# Mutating a minibinder against a Hint domain-containing protein

The target is a Hint domain-containing protein from Defluviimonas.

Target sequence: MPSFTPGTFIATPTGERAIEDMRPGDRVITRDRGVQEVKWAGRRRFNHTELASAEHLGPVLISKGSLGNGLPERDMMVSPNHRLLVPGDRTVLKLEQHEALVAAKHLINSRTIRRVDALGGAYVHVVCSQGTMMMANGCWSESFQPADNNPNGLGNAQRNEVLEIFPELAAKAARRPGTFPSPTPRRGPQFLN

Starting binder sequence: EKLTPKEDRNVYRTIAKWYLRNYPGINRAEARRRVREAGGDEELFEKVWRGVKRERRRRARAQ

Computed backbone of the complex, before any changes:
């Protein structure tokens, strides 16, 4: 699950919503898993001193439009290991070979995508029913599920970053399945799962 | 729990808008494959896709 700063808008079946307003029970659009339900939402504030002692957690600014095609639709600040889907050449006819998940720190170009010297801030994180991609400011972004043992989900760096920012999620990941609800995918004519 | 028909259309509009924005020359059969693999309604997706494409052409002309 990506750690975003407040003011990031997430695509839902009823429209875009600010991530800081999302609550358990809310629904999000995913790229590959249908509509998913938010199971947990958390927020953690950082002051400048805390970020200075944990420099590796300092946010990366991705300016509006900096990824091409008018994306992201708004300025977006994310944790450095947060991965976004970067579309390939616009002329391609096949998708799988021309899309890449790229960590925000690897997108830095020192002009429109850069580390910022924040005097303070907050990270917001939501956990969905399955590891997947949700749309943040028009960009597909990777998500985290603590109980998900899927090796094709978050890598070690992304998982470690999320758990460093939100250590309470490590306790939930260690819980038996009965204490951290696992959603059941729904099937039918609507796009759910 | 269950999505309304309007909500289903909004989901497919969001997905279609992303494809058409990033890959305007894409064969929509590729986009439909992902809908099919997720167990979705391919015919509704196709209808929504045509609508989004029409809207994008109008917006481009209006400048």
């Amino acid at each position: 699950m990506p750690s975003f700063t407040p003011g990031t808008f997430i695509a839902t079946p009823t429209g875009e919503r600010a991530i800081e307003d999302m609550r358990p029970g809310d629904r999000v659009i995913t790229r590959d898993r249908g509509v998913q339900e938010v199971k947990w939402a958390g927020r953690r504030r950082f002051n400048h001193t805390e970020l200075a002692s944990a420099e590796h957690l300092g946010p990366v600014l991705i300016s509006k439009g900096s990824l091409g095609n008018g994306l992201p639709e708004r300025d977006m600040m994310v944790s450095p290991n947060h991965r976004l889907l970067v579309p390939g050449d616009r002329t391609v006819l096949k998708l799988e070979q021309h899309e890449a998940l790229v960590a925000a720190k690897h997108l830095i170009n020192s002009r429109t995508i850069r580390r910022v010297d924040a005097l303070g801030g907050a990270y917001v994180h939501v956990v969905c029913s399955q590891g997947t991609m949700m749309m943040a400011n028009g960009c597909w972004s990777e998500s985290f599920q603590p109980a998900d043992n899927n090796p094709n989900g978050l890598g070690n760096a992304q998982r470690n970053e999320v758990l460093e920012i939100f250590p309470e999620l490590a306790a939930k990941a260690a819980r038996r399945p009965g204490t951290f609800p696992s959603p059941t995918p729904r099937r039918g004519p609507q796009f759910l799962n | 729990e269950k999505l309304t028909p309007k909500e289903d259309r909004n989901v497919y509009r969001t997905i279609a808008k992303w494809y058409l924005r990033n890959y305007p020359g894409i064969n929509r059969a590729e986009a439909r494959r992902r809908v099919r693999e997720a167990g979705g309604d391919e015919e509704l997706f196709e209808k929504v896709w045509r609508g989004v494409k029409r809207e994008r052409r109008r917006r481009a002309r209006a400048q």

All structures and binding effects described here are computed, and none comes from an experiment.

## E30→D and G39→D

Binder E30, in helix 2, sits near the like charge of target E96, while loop residue G39 has no lasting contact. After both become aspartate, the binder is predicted to hold the target about as tightly as the current lead, the starting design, which stays in place. D30 rests against target L95, and D39 remains free. Any relief of charge repulsion seems too small to matter.

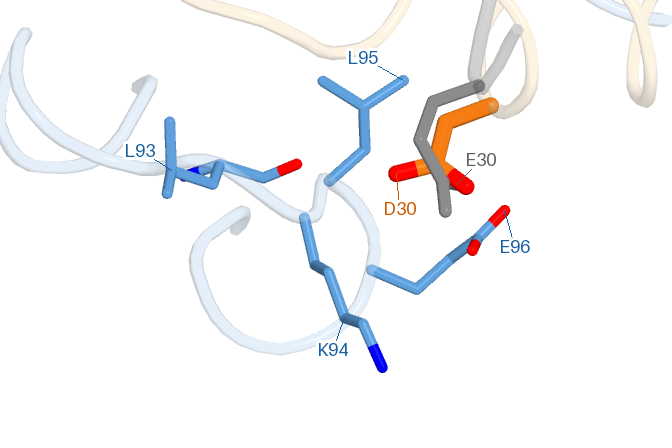
Binder E30→D near target L95 and E96, with the old side chain in gray, the new one in orange and target residues in blue. The close-ups each come from a single predicted structure, whose polar contacts are dashed; the text counts only contacts that most of the models share.

## W18→I and E30→H

Binder W18, in helix 1, lies against the hydrophobic target residues L85, M135 and W140, and E30 faces target E96. Against the current lead, this mutant's predicted binding is far weaker. I18 keeps M135 and W140 but loses L85. Although H30 hydrogen-bonds to E96, the binder moves and gives up its hydrogen bonds to target N69. Isoleucine probably cannot fill the space of an indole ring, though the two mutations cannot be separated.

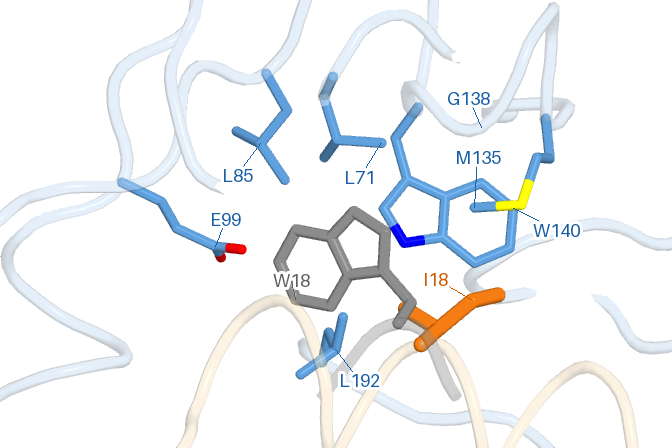
Binder W18→I among target L85, M135 and W140.

## N10→L and W18→F

Binder N10, in helix 1, touches target P13 and hydrogen-bonds to its backbone, while W18 covers the hydrophobic patch. With leucine and phenylalanine in their places, the modelled hold loosens greatly. The mutant has no reliable placement on the target, so its contacts cannot be read. Leucine's inability to make a side-chain hydrogen bond and phenylalanine's smaller ring are both possible causes.

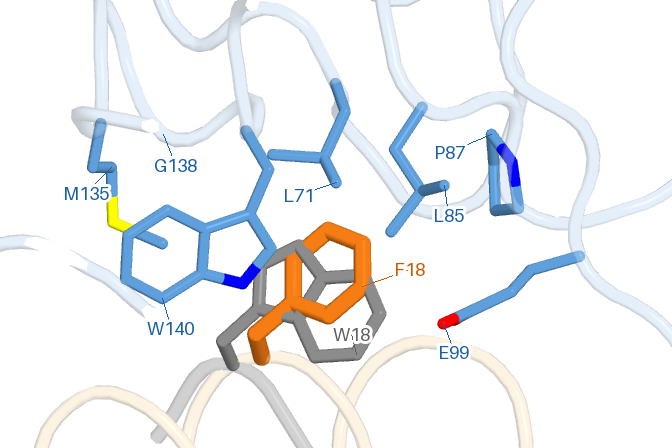
Binder W18→F with target L85, P87, M135 and W140.

## L3→P and W18→Y

This mutant changes binder L3, which touches target P13 and V35 from the N-terminal loop, along with W18 on the hydrophobic patch. Predicted affinity worsens sharply. P3 keeps only V35, Y18 loses target L85, and binder V11 parts from target P13. Both hydrophobic contact areas shrink, so either mutation could be responsible.

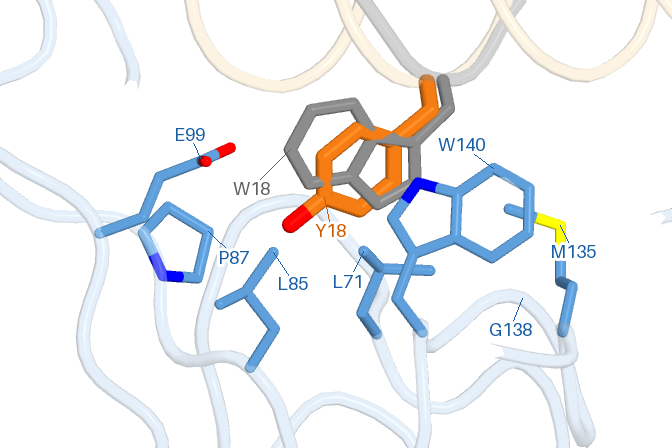
Binder W18→Y beside target L85, M135 and W140.

## E1→Y and E7→I

Binder E1 has no persistent partner, whereas E7, in helix 1, lies against target P13 and T14. In silico, replacing them with tyrosine and isoleucine should lower affinity greatly. No dependable binding arrangement emerges. E7 is the likelier source of the loss because it has contacts to lose, but this pair alone cannot establish that.

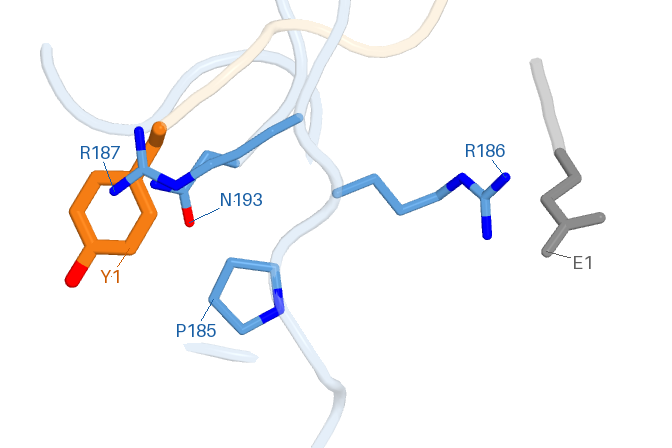
Binder E1→Y, with the mutant laid onto the earlier design's pose, near target P185, R186, R187 and N193.

## Y23→D

Binder Y23, in the loop after helix 1, touches target P87, V92 and L95 and hydrogen-bonds to the G88 backbone. After Y23→D, the binder is expected to hold on more loosely than the current lead does. D23 finds no stable partner, the binder changes position, and its R34 loses a salt bridge to target E99. A short, charged side chain apparently cannot replace the ring's reach and nonpolar surface.

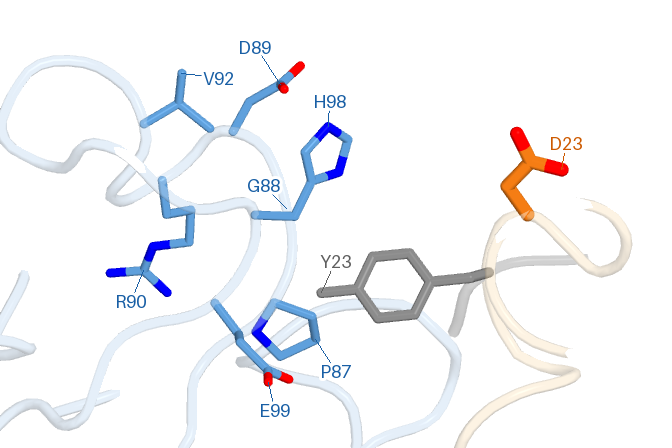
Binder Y23→D near target P87, G88, V92 and E99.

## Y12→A and R34→K

Binder Y12, in helix 1, has no regular contact. R34, in helix 2, pairs with target E99 while lying near the like charge of target R31. Compared with the current lead, the mutant is predicted to be equivalent, and it is not kept. A12 stays out of contact, and K34 forms a salt bridge with target E96 instead. With acidic partners nearby, either long, positive side chain seems to serve.

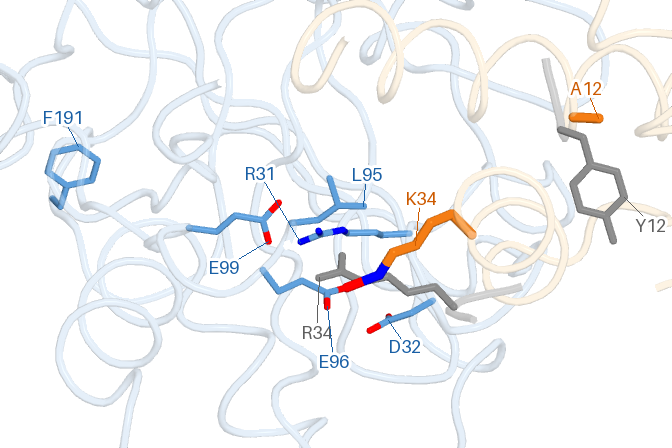
Binder R34→K and Y12→A, with target R31, E96 and E99.

## E1→M and N10→H

Binder E1 is unengaged, and N10 touches target P13 and bonds to its backbone. With methionine and histidine at these positions, the computed hold tightens, and the mutant becomes the current lead. M1 lies along target strand residues R27, V35 and E37. H10 still touches P13 without the hydrogen bond, and binder I15 gains target I29. A flexible, nonpolar methionine plausibly turns an idle terminus into useful contact surface, but histidine may share the credit.

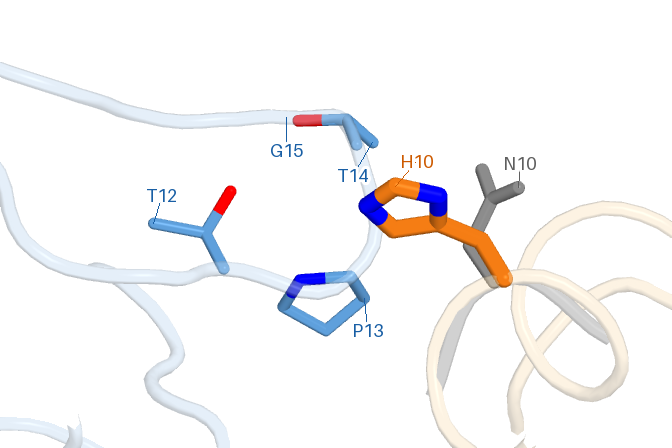
Binder N10→H beside target T12, P13, T14 and G15.

## R21→N and N22→D

At the end of helix 1, binder R21 touches target N69 and L71 and forms a salt bridge with E73. Binder N22 hydrogen-bonds to N69 and touches target P87. On changing them to asparagine and aspartate, modelled affinity falls steeply. N21 only grazes N69, while D22 meets L71 and bonds to N69 through backbone. The salt bridge is gone, and the pair turns from positive to negative near the acidic E73, which probably contributes to the loss.

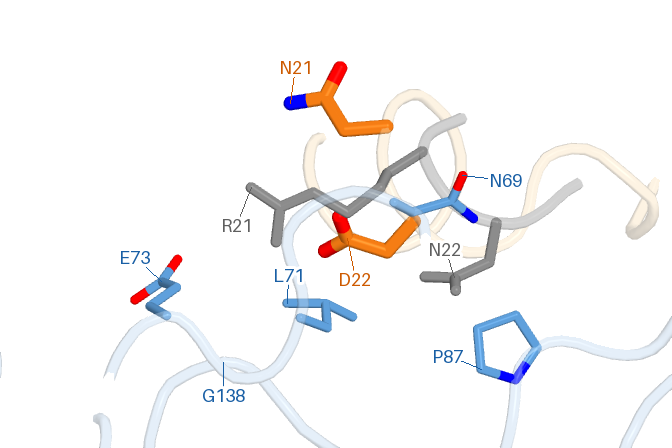
Binder R21→N and N22→D near target N69, L71, E73 and P87.

## E7→F and W18→I

In the current lead, binder E7 touches target P13 and T14 and forms a salt bridge with R27. Binder W18 meets target L85, P87, M135 and W140 and hydrogen-bonds to the G138 backbone. By computation, E7→F with W18→I should reduce affinity severely. The mutant cannot be placed on the target with confidence. Losing both a charge pair and a broad ring could explain this, though their shares are unknown.

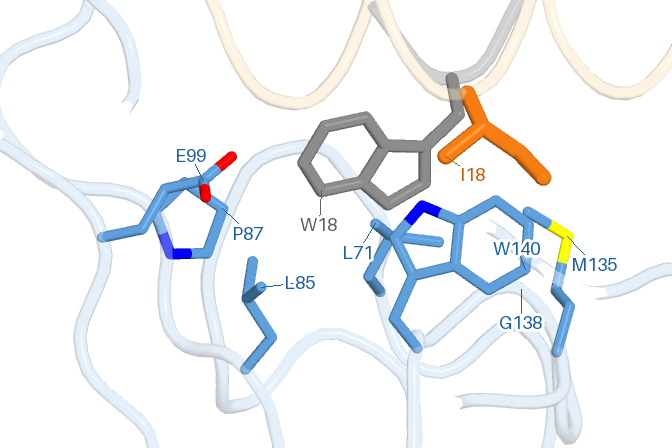
Binder W18→I, with the mutant laid onto the earlier design's pose, among target L85, M135, G138 and W140.

## G25→F

Binder G25 lies in the loop after helix 1 and has no settled contact. After G25→F, the binder is predicted to hold on about as tightly as the current lead, which is retained. The ring only brushes target R90, T91, V92 and L93. Added bulk seems to earn little when it remains at the rim of the interface.

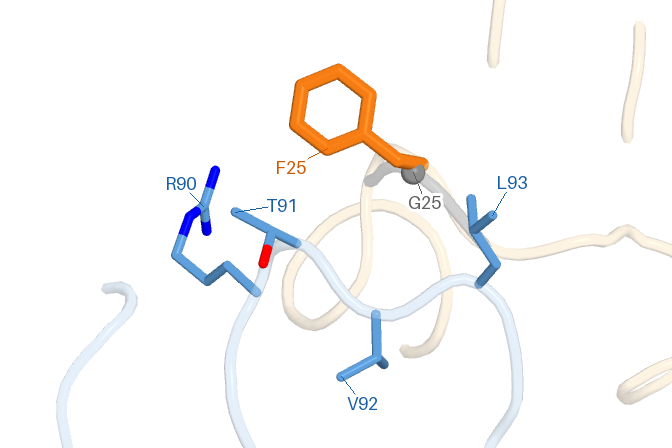
Binder G25→F alongside target R90, T91, V92 and L93.

## I26→L

Binder I26, in the same loop, lightly contacts target V92 and L95. Set against the current lead, the leucine mutant is equivalent in computed binding and is not adopted. L26 settles against target L93 and L95, while binder Y23 loses a hydrogen bond to the backbone of target H98. These changes may offset each other, or this edge may simply contribute little.

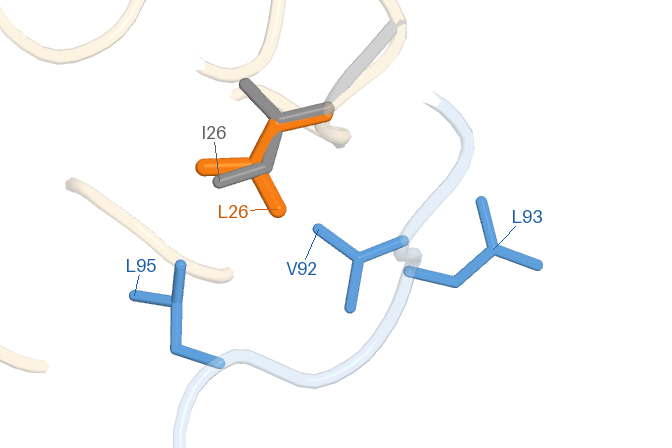
Binder I26→L near target V92, L93 and L95.

## R21→Y and Y23→K

Binder R21 supplies the salt bridge to target E73. Binder Y23 touches target P87, V92 and L95 and bonds to the backbones of G88 and H98. With tyrosine at 21 and lysine at 23, the predicted hold loosens. The binder shifts, and Y21 merely skims target N69. K23 keeps P87 and bonds to the target backbone at V86 and G88, but leaves V92 and L95. Its hydrogen bonds seem insufficient to repay the lost salt bridge and aromatic contact.

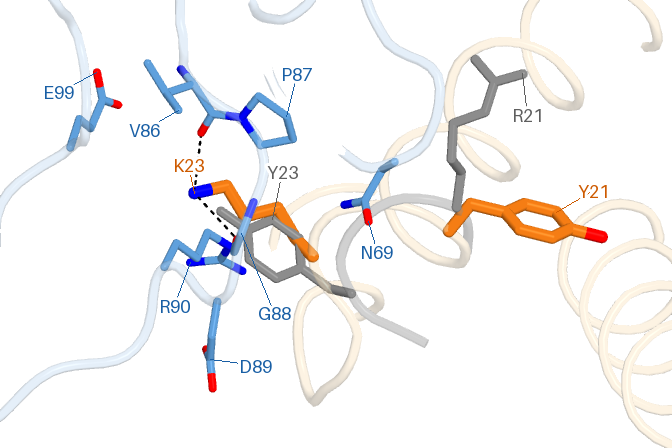
Binder R21→Y and Y23→K, with target N69, V86, P87 and G88.

## E7→I

Here binder E7, which touches target P13 and T14 and pairs with R27, is changed alone. Predicted affinity worsens greatly, and no trustworthy complex is obtained. This mutation is therefore enough to cause a large loss, and it may also account for the earlier result with E1→Y. Isoleucine cannot pair with arginine, and its branching near the backbone may fit poorly here.

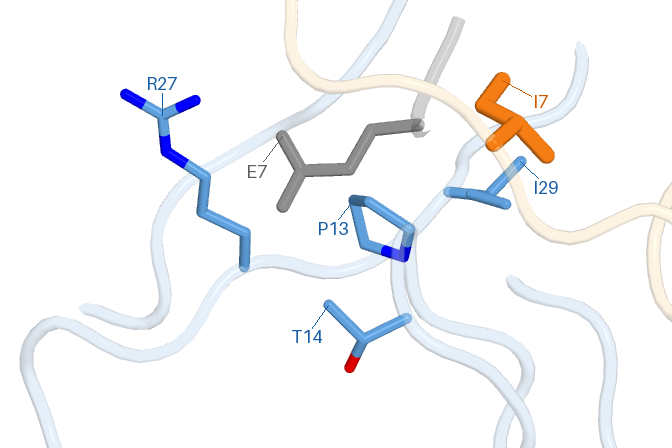
Binder E7→I among target P13, T14, R27 and I29.

## L44→F

Binder L44, in helix 3, makes no sustained contact with the target. In silico, L44→F should raise affinity, and the mutant becomes the current lead. The binder repositions, with F44 against the target loop of R31, D32, R33 and G34. Binder V11 gains target G34, and Y23 now touches and hydrogen-bonds to target E99. The larger, flat ring probably reaches a surface that leucine cannot, since even a charged loop offers backbone and side-chain carbons to lie against.

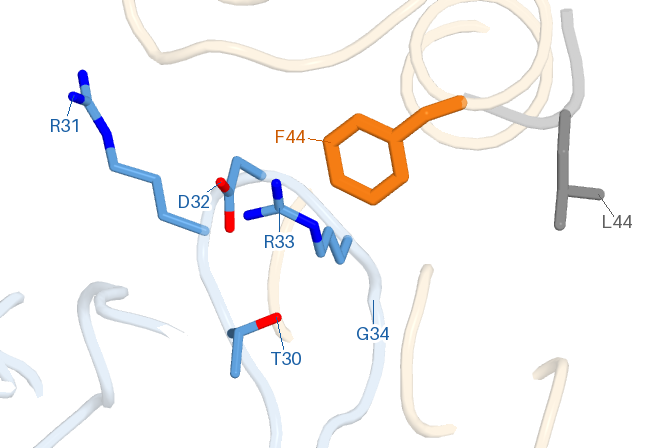
Binder L44→F, with the old binder laid onto the new pose, beside target R31, D32, R33 and G34.

## L3→I and R34→H

Binder L3 spans target P13 and V35, and R34 forms a salt bridge with target E99. After L3→I and R34→H, the binder is modelled as holding on far more loosely than the current lead does. I3 loses P13, as proline did, and H34 touches target L95 with no salt bridge. The binder moves, with helix 1 picking up target F191 while binder I15 loses target I29. Both the altered branching and histidine's shorter, largely neutral side chain may be responsible.

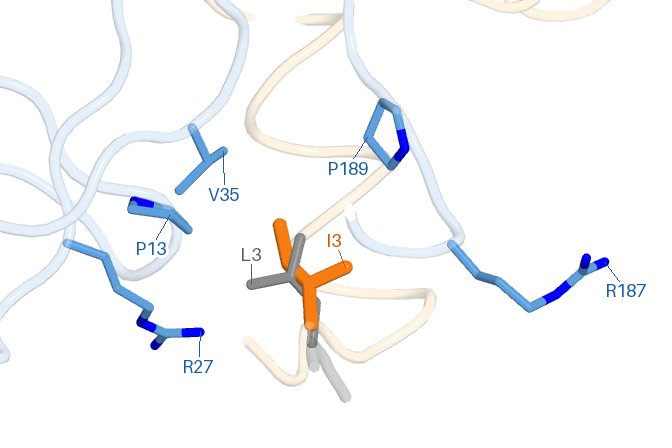
Binder L3→I near target P13, R27 and V35.

## I26→V and N27→S

In the current lead, neither binder I26 nor its loop neighbor N27 stays in touch with the target. The valine and serine mutant is comparable in predicted binding, so the lead is unchanged. Both new residues also remain out of contact, which likely explains the tolerance.

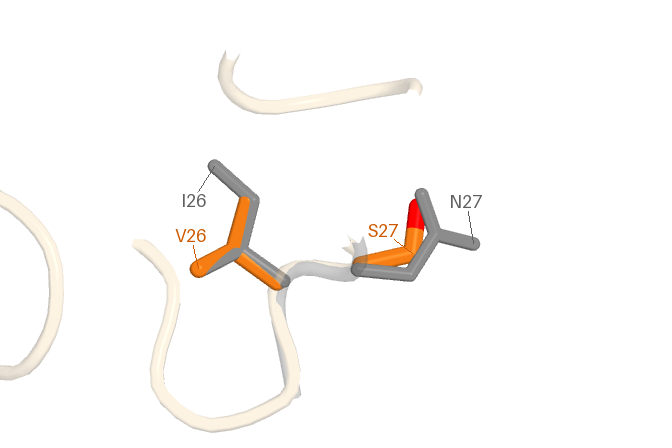
Binder I26→V and N27→S, with no target residue close enough to be drawn.

## Y23→M

Binder Y23 now touches target P87 and E99 and hydrogen-bonds to E99 and the G88 backbone. With Y23→M, the computed hold loosens markedly, and the mutant is dropped. M23 makes only glancing contact with E99. Together with the aspartate and lysine mutants, this suggests that the site needs a ring and a hydrogen-bonding group in one side chain.

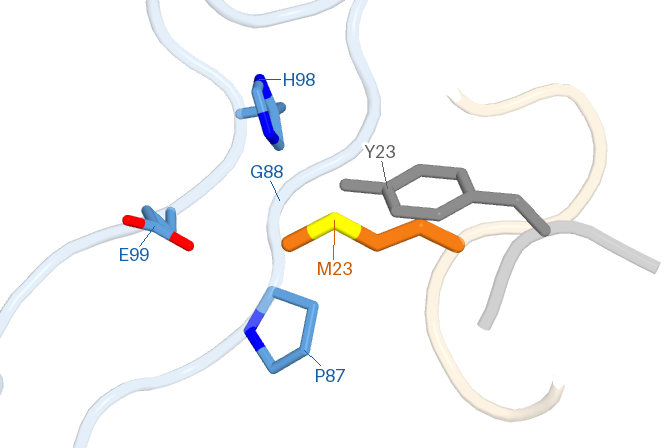
Binder Y23→M with target P87, G88, H98 and E99.

## The final design

The best design carries E1→M, N10→H and L44→F. It is predicted to bind far more strongly than the starting design, and its interface is modelled with confidence.

Final binder sequence: MKLTPKEDRHVYRTIAKWYLRNYPGINRAEARRRVREAGGDEEFFEKVWRGVKRERRRRARAQ

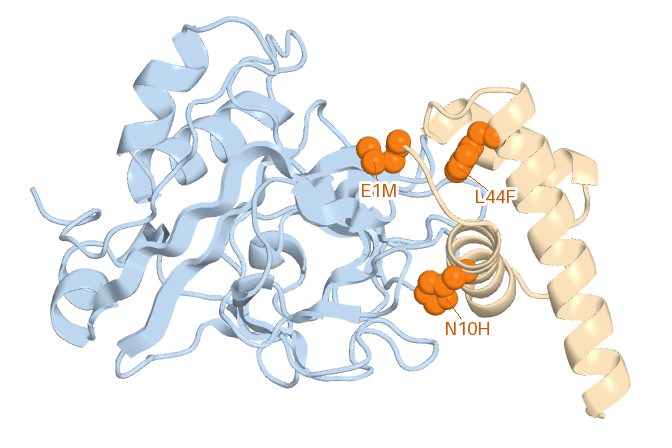
The whole final complex, with the target pale blue, the binder pale orange and the side chains that differ from the start as orange spheres.

## What the target wants from a binder

The predictions favor a helix that lays V11, T14, I15 and W18 across the target's nonpolar P13, I29, V35, L85, M135 and W140. Tryptophan appears preferred at binder position 18, although every replacement came with a second mutation. Single mutants give firmer support to glutamate at 7, facing target R27, and tyrosine at 23, against target P87, G88 and E99.

Around this core, the models favor phenylalanine at binder position 44, against the target loop from R31 to G34. Paired mutations point to methionine at 1 together with histidine at 10, leucine at 3, arginine at 21 for target E73, asparagine at 22 for target N69, and arginine or lysine at 34 for target E99 or E96.

Binder positions 12, 25, 26, 27, 30 and 39 tolerate some change without a predicted gain. The changes to avoid are those that shrink or remove the rings at 18 and 23, put a hydrophobic residue at 7, or strip the positive charge from 21 or 34.